Side-chain preferences of a minibinder against a Lactobacillus OsmC-like protein

The target is an OsmC-like protein from Lactobacillus, and the sequence used here may represent one domain of it. Its binding site is a largely hydrophobic surface formed by strands, helices and adjoining loops, with some polar and charged side chains among the nonpolar ones.

Target sequence: MTISTFGVSVHTTENKGEYLARARNFQIPFVAGSSDKKNKGITSIEGILVALASCETIVTSDFYKKQKWPFNNFYLAPTFLDNKLQVKFHLNKHYYWAFDDIKQAIVDGSPVYDNIVRAIPIGINQSKENENDRQNIENS

Starting binder sequence: GDDDDDGLFTEEELDFIYRAMGNFLEYVIDNGYGAEEAQELYERLEAIRDSDLSDEEKEEELVPFVAEFVLFVIFNFGSFFRRRDQ

Predicted structure:
Amino acid sequence: MTISTFGVSVHTTENKGEYLARARNFQIPFVAGSSDKKNKGITSIEGILVALASCETIVTSDFYKKQKWPFNNFYLAPTFLDNKLQVKFHLNKHYYWAFDDIKQAIVDGSPVYDNIVRAIPIGINQSKENENDRQNIENS
Amino acid sequence: GDDDDDGLFTEEELDFIYRAMGNFLEYVIDNGYGAEEAQELYERLEAIRDSDLSDEEKEEELVPFVAEFVLFVIFNFGSFFRRRDQ
Repeated sequence: MTISTFGVSVHTTENKGEYLARARNFQIPFVAGSSDKKNKGITSIEGILVALASCETIVTSDFYKKQKWPFNNFYLAPTFLDNKLQVKFHLNKHYYWAFDDIKQAIVDGSPVYDNIVRAIPIGINQSKENENDRQNIENS
Repeated sequence: GDDDDDGLFTEEELDFIYRAMGNFLEYVIDNGYGAEEAQELYERLEAIRDSDLSDEEKEEELVPFVAEFVLFVIFNFGSFFRRRDQ
């Protein structure tokens, strides 16, 4: 049996409500719903959030490539709360000015955004670091 | 009701899950890359939703199905973007 990029399997475990999802040599534990099992794997909602954030990360990385910017670390933090999806962008300070352009690239060019925004409201915002902490360290 | 509180998902979570997965699978089917696997997933999703299974049984089937869907998206998603950019 050949595992392909489209082929996955999900296995039960000895514990009810705990599953092991496999794609090629990668494994991700999933759990059914309850708060006590969240230390054993990710929930279904968390899995969908990771899939969405991965897509937006790809769009953001492609925006960097189009601008010919050097790669640097950034991350996205999606949450599902009160029947809406929030995505916080944590960009390098050097690129805070580009956030609106990156957001527009997602809105204009992400089929995942297009299909999810039809199902649930999506807010896209960025989180900025507190510069006062750096200033205080320098003064002490 | 009270039966919903005993389930694996809230009503809001179920609505989101069904709609998000359905929308994305329809997109993949329309665009060709992975369309056969996406069609299979879509038909299985409809089968769960439309079955005579109890609400608890449907939710129990959804957990491993969502896991399968998530991995399908993660490992194939970049191909969908590159095609549209051309």

The 86-residue binder meets this surface mainly through its first and third helices. All structures and binding outcomes described here are predictions, unsupported by experimental measurements. Each design introduces replacements into the baseline, the best binder up to that point, and is compared with it.

The first design is E13W+N23T+F77I. In the binder's first helix, Glu13 lies against target Ile45 and Phe80, and Asn23 hydrogen bonds to the backbone of target Asn115. In the third, Phe77 touches target Cys55 and Val112. The result is a poorer predicted binder. Trp13 adds target Ile48, Thr23 loses the hydrogen bond, and Ile77 settles against target Ser54, Cys55 and Ile58, while binder Phe16 leaves target Ile45. The cost cannot be assigned to any one replacement.

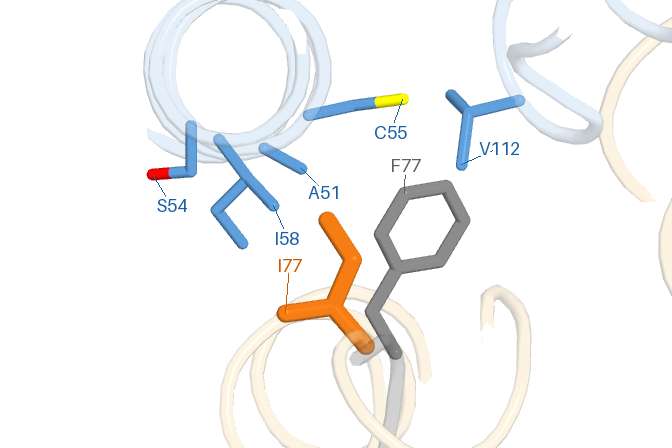
F77I is shown near target Ser54, Cys55, Ile58 and Val112, with the old side chain in gray, the new one in orange and target residues in blue. Dashes in these pictures mark polar contacts in a single prediction; a bond that most other predictions lack is treated as absent in the text.

L71M+D85N alters the third helix. Binder Leu71 sits among target Val8, Ala21, Arg22, Ala23, Ile28 and Phe30, while Asp85 forms a salt bridge with target Lys66 but lies near the like charge of target Asp62. This design is a better predicted binder and becomes the baseline. Met71 retains the same partners except Phe30, and Asn85 makes no consistent contact. A flexible methionine may fit the strands more comfortably, or relief of charge repulsion may outweigh the lost salt bridge.

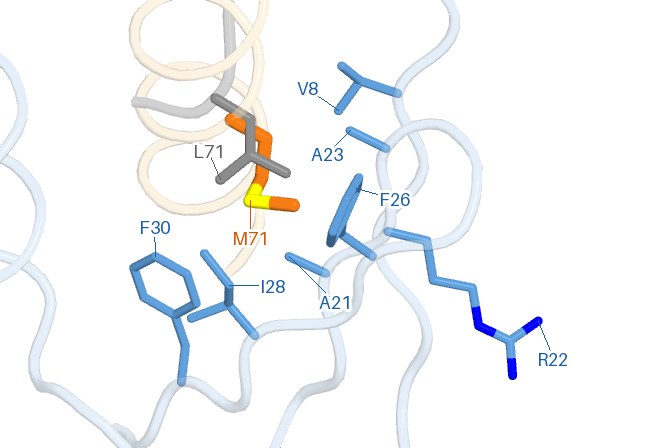
L71M is shown among target Val8, Ala21, Arg22, Ala23, Ile28 and Phe30.

V63I+A67V enlarges binder residues a helical turn apart. Val63 rests on target Tyr19 and Ala32, and Ala67 on target Val10 and Phe30. The pair gives a far poorer predicted binder. No reliable placement on the target emerges, so new contacts cannot be described. Crowding against the strands is a plausible cause.

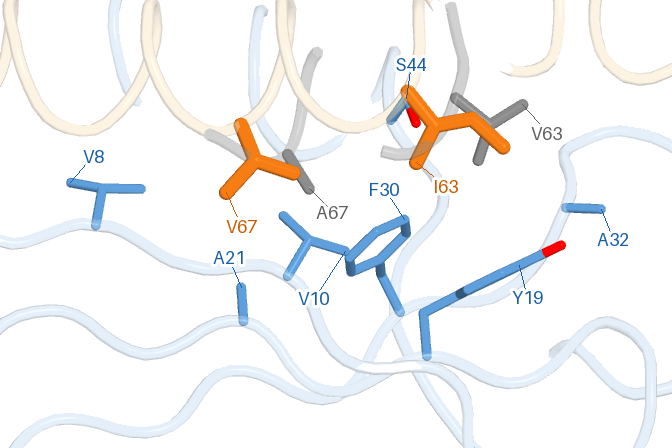
V63I+A67V is shown with target Val10, Tyr19, Phe30 and Ala32.

A67I changes only the binder alanine facing target Val10 and Phe30. It is a poorer predicted binder than the baseline. Ile67 keeps those partners and reaches target Tyr19, but contacts along the first helix rearrange, with binder Ile17 leaving target Ile45. Alanine probably lets the helix approach the strands more closely than a branched side chain does, which would also fit the design containing Val67.

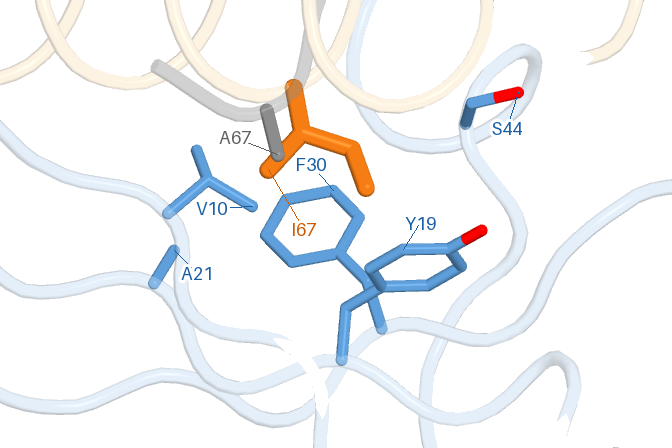
A67I is shown beside target Val10, Tyr19 and Phe30.

F77Y adds a hydroxyl to binder Phe77, which in the current baseline touches target Ser54, Cys55, Ile58 and Val112. The design is a comparable predicted binder, and the baseline stands. Tyr77 retains target Cys55 and Ile58, and a salt bridge appears elsewhere between binder Glu60 and target Lys16. Either aromatic ring seems acceptable here.

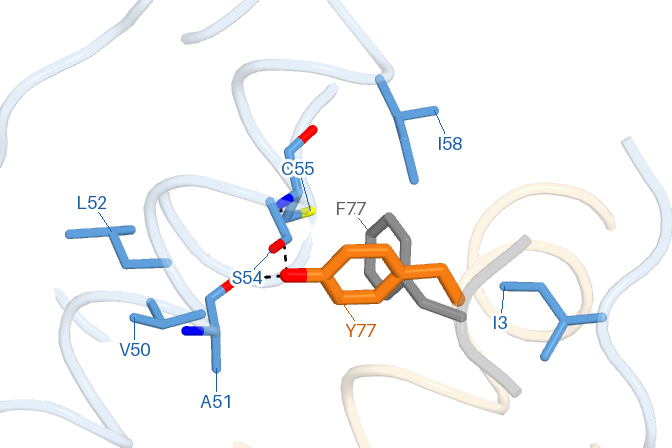
F77Y is shown near target Ala51, Ser54, Cys55 and Ile58.

In F72N+F75L, two rings on the binder's third helix are replaced. Phe72 only grazes target Phe6 and Val8, whereas Phe75 lies against target Ala23, Arg24 and Phe26. A far poorer predicted binder results. Asn72 remains in marginal contact, Leu75 loses target Arg24, and the binder shifts, taking its Phe81 away from target Val59. One or both rings may help seat the helix on the target.

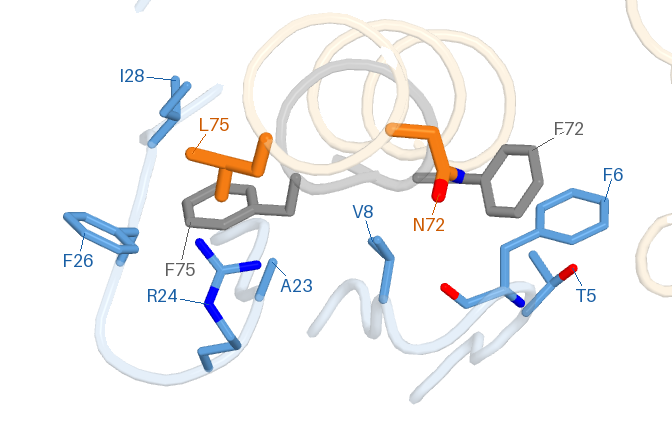
F72N+F75L is shown with target Phe6, Val8, Ala23, Arg24 and Phe26.

V66G removes the binder side chain that meets target Ser44 and Ile48. This single replacement makes a far poorer predicted binder, for which no dependable bound arrangement is found. Glycine offers no side chain for packing and makes a helical backbone more flexible, so the likely causes are a gap at the interface, a less stable helix, or both.

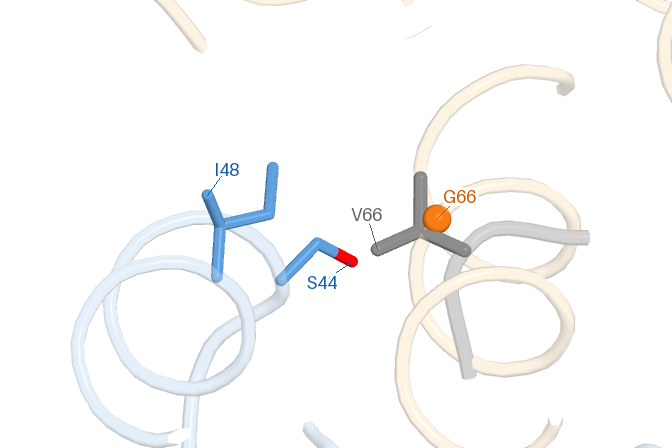
V66G is shown next to target Ser44 and Ile48.

V63F+F81M acts toward opposite ends of the third helix, where binder Val63 touches target Tyr19 and Ala32, and Phe81 touches target Ile58 and Val59. The design is a much poorer predicted binder. Phe63 finds no additional partner despite its size, and Met81 trades the old contacts for target Pro111. Excess bulk at 63 would agree with the design containing Ile63, but losing the ring at 81 could matter as much.

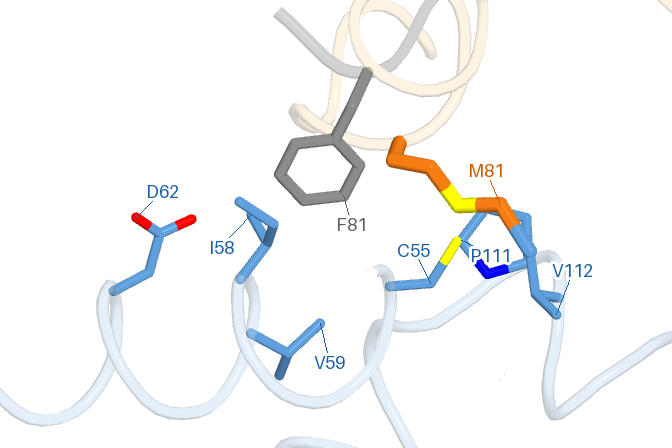
F81M is shown with target Ile58, Val59 and Pro111.

L8W+N23T+E68L spans three parts of the binder. Leu8, in a loop, touches target Ala32, Asn23 bonds to the backbone of target Asn115, and Glu68 lies on target Val8 and Val10. Together the replacements yield a poorer predicted binder. Trp8 moves to target Gly33, and Thr23 loses the hydrogen bond and most of its contact. Leu68 spreads onto target Ile3, Thr5, Phe6 and Ser9 as well, so a wider local footprint does not ensure a better design overall.

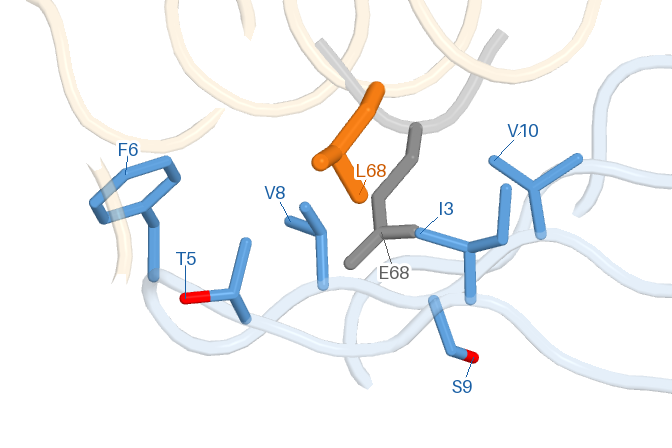
E68L is shown with target Ile3, Thr5, Phe6, Val8, Ser9 and Val10.

L8A shortens the binder's loop leucine beside target Ala32. As a predicted binder it is about equal to the baseline, which is retained. Ala8 brushes target Gly33 and the binder repositions: its Phe9, Phe16 and Asn23 gain contacts, while its Val70 and Phe81 lose some. These changes may offset each other, and the leucine appears dispensable.

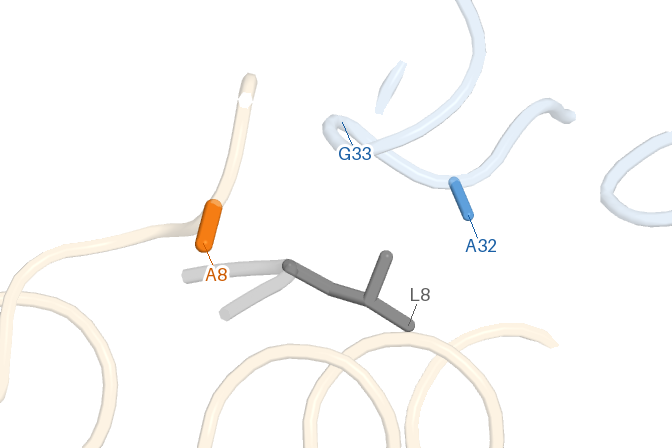
L8A is shown beside target Ala32 and Gly33.

F65L replaces a residue of the binder's third helix that has no persistent contact with the target. The design is a far better predicted binder and becomes the baseline. Leu65 also stays off the interface, but binder Phe24 gains target Pro111 and Asn115, and binder Phe81 gains target Asp62. Direct contact cannot explain the gain. The smaller side chain may change how the binder's helices fit together and thereby present other residues more favorably.

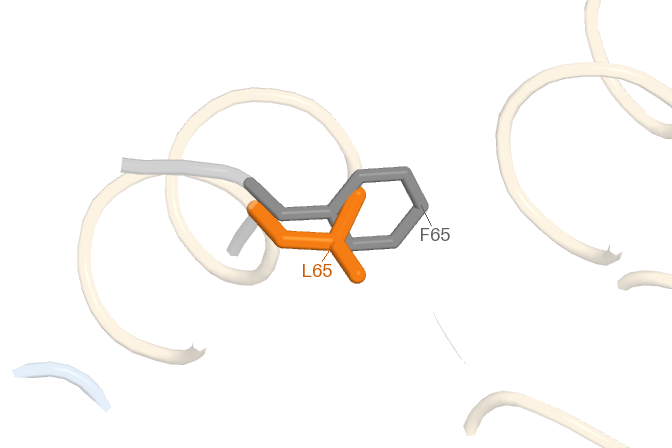
F65L is shown with no target residue close enough to be drawn.

N76L substitutes a hydrophobic side chain for the binder amide resting on target Phe6. The outcome is a poorer predicted binder. Leu76 adds target Gly7 and Val8, but farther along the helix binder Phe77, Phe81 and Arg84 lose target Ile58, Gly109 and Pro111, respectively. The local gain may come at the expense of seating the end of the helix.

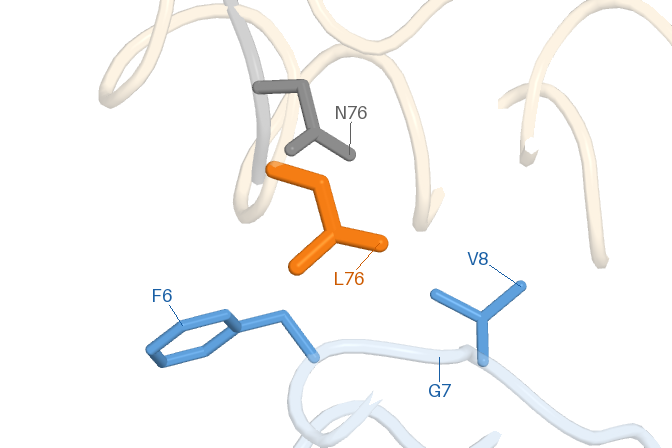
N76L is shown near target Phe6, Gly7 and Val8.

A20Y+F81Y+R84Y places tyrosines on both of the binder's contacting helices. Ala20 scarcely reaches target Ile116 and Ala119, and Phe81 lies on target Val59, Asp62 and Gly109. Arg84 touches target Gly109 and Pro111, bonds to the backbone of target Asp108 and forms a salt bridge with target Asp114. The combination is a better predicted binder, and all three replacements enter the baseline.

Tyr20 reaches target Ile48, Asn115 and Ile116, apparently filling space that alanine leaves open. Tyr81 keeps the old packing and adds a hydrogen bond to target Asp62. Tyr84 gives up the arginine's polar bonds and lies along target Gly109, Ser110, Pro111 and Asp114. Each could contribute, although none is tested alone.

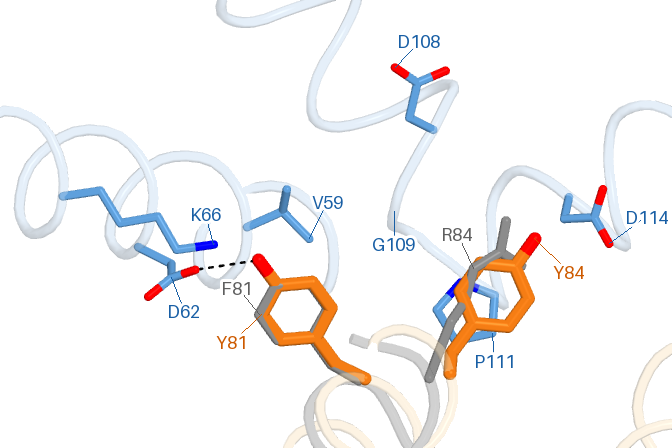
F81Y+R84Y is shown with target Val59, Asp62, Asp108, Gly109, Pro111 and Asp114.

E12M+N23L+R83E replaces binder Glu12, which touches target Asn83, binder Asn23, which bonds to the backbone of target Asn115, and binder Arg83, which has no regular target partner. The design is an equivalent predicted binder and is not carried forward. Met12 keeps its contact, Leu23 moves to target Arg118 and Ala119, and Glu83 remains unengaged. The hydrogen bond at 23 thus seems replaceable, at least when other packing is gained.

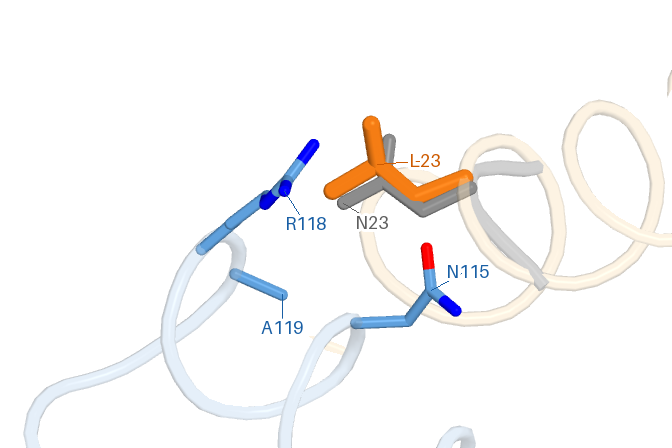
N23L is shown beside target Asn115, Arg118 and Ala119.

R19K exchanges one positive side chain for another where the binder's first helix touches target Ala119. The design is neither an appreciably better nor a poorer predicted binder, so arginine stays. Lys19 makes the same contact, suggesting that the aliphatic stem common to both residues is sufficient.

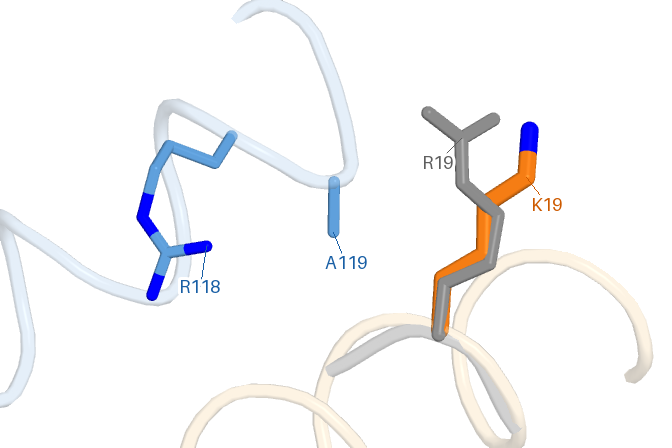
R19K is shown near target Arg118 and Ala119.

In E13N+Y20R, the affected binder residues are Glu13, against target Ile45 and Phe80, and Tyr20, against target Ile48, Asn115 and Ile116. This is a far poorer predicted binder. Asn13 only skims target Phe80. Arg20 bonds to the backbone of target Ile116 and touches Ile120 but loses Ile48 and Asn115, while binder Phe24 leaves target Pro111 and Asn115. A charge among isoleucines is probably costly, although the shorter side chain at 13 may share responsibility.

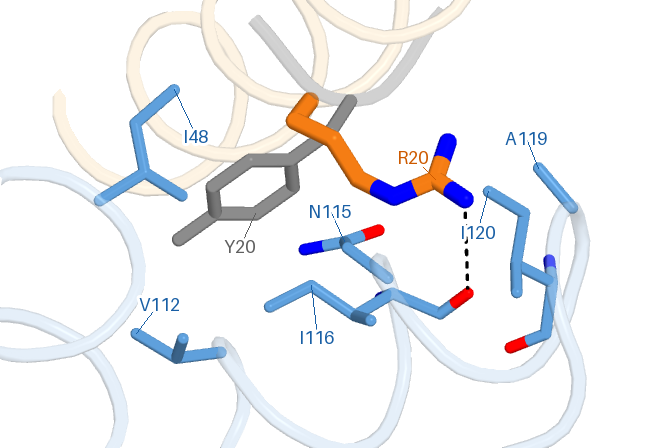
Y20R is shown among target Ile48, Asn115, Ile116 and Ile120.

F16H+F24Y makes two rings of the binder's first helix more polar. Phe16 is surrounded by target Ile48, Phe80, Leu85 and Ile120, and Phe24 meets target Pro111, Val112 and Asn115. The pair produces a much poorer predicted binder. His16 retains only target Ile120, whereas Tyr24 keeps its partners. Lost hydrophobic packing at 16 is the likelier cause, though a penalty for burying the new hydroxyl at 24 cannot be excluded.

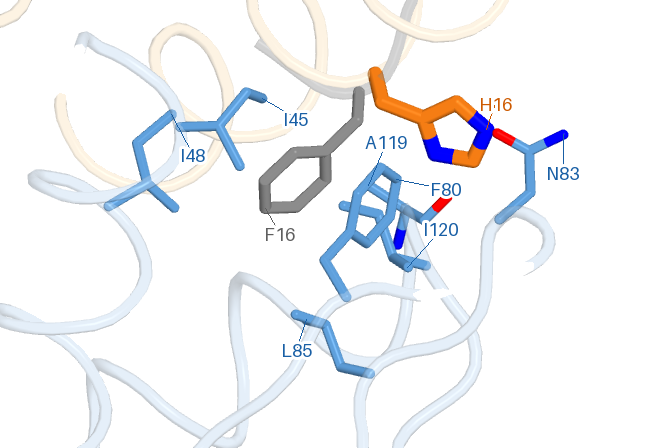
F16H is shown among target Ile48, Phe80, Leu85 and Ile120.

The best design overall carries A20Y+F65L+L71M+F81Y+R84Y+D85N. It is a far better predicted binder than the starting design, and its interface is modelled with confidence.

Final binder sequence: GDDDDDGLFTEEELDFIYRYMGNFLEYVIDNGYGAEEAQELYERLEAIRDSDLSDEEKEEELVPLVAEFVMFVIFNFGSFYRRYNQ

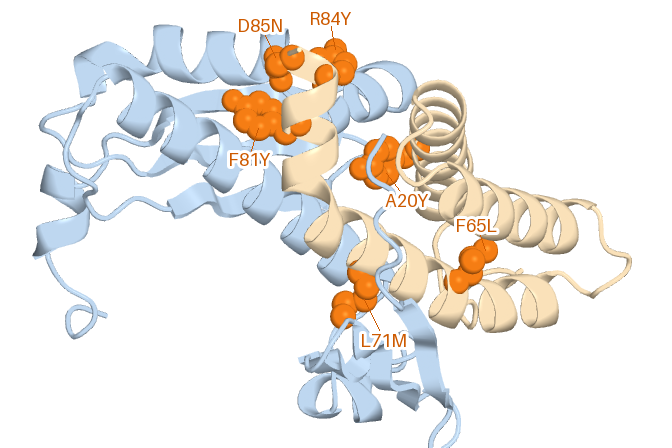
The whole final complex is shown with the target in pale blue, the binder in pale orange and the side chains that differ from the start as orange spheres.

For this target, the predictions favor two helices with largely hydrophobic faces. On the binder's first helix, they favor Phe16 against target Ile48, Phe80, Leu85 and Ile120, Tyr20 between target Ile48 and Ile116, and Phe24 over target Pro111 and Val112. The third helix needs a closer match in size, with compact Val63 and Ala67 facing the strands and Val66 against target Ile48. Larger residues follow: Met71 and Phe75 around target Ala23, an aromatic ring at 77, Tyr81 bonding to target Asp62, Tyr84 along target Pro111, and a neutral residue at 85. Away from the interface, leucine is strongly preferred to phenylalanine at binder position 65.

Binder positions 8, 12, 19, 23 and 83 appear to tolerate some change. The predictions disfavor glycine at 66, branched bulk at 67 and leucine at 76. Less certainly, because the evidence comes from combined replacements, they also disfavor enlarging 63, placing a polar ring at 16 or a charge at 20, and removing the rings at 72, 75 or 81. Added contact at one position appears most useful for predicted binding when the rest of both helices remains well seated.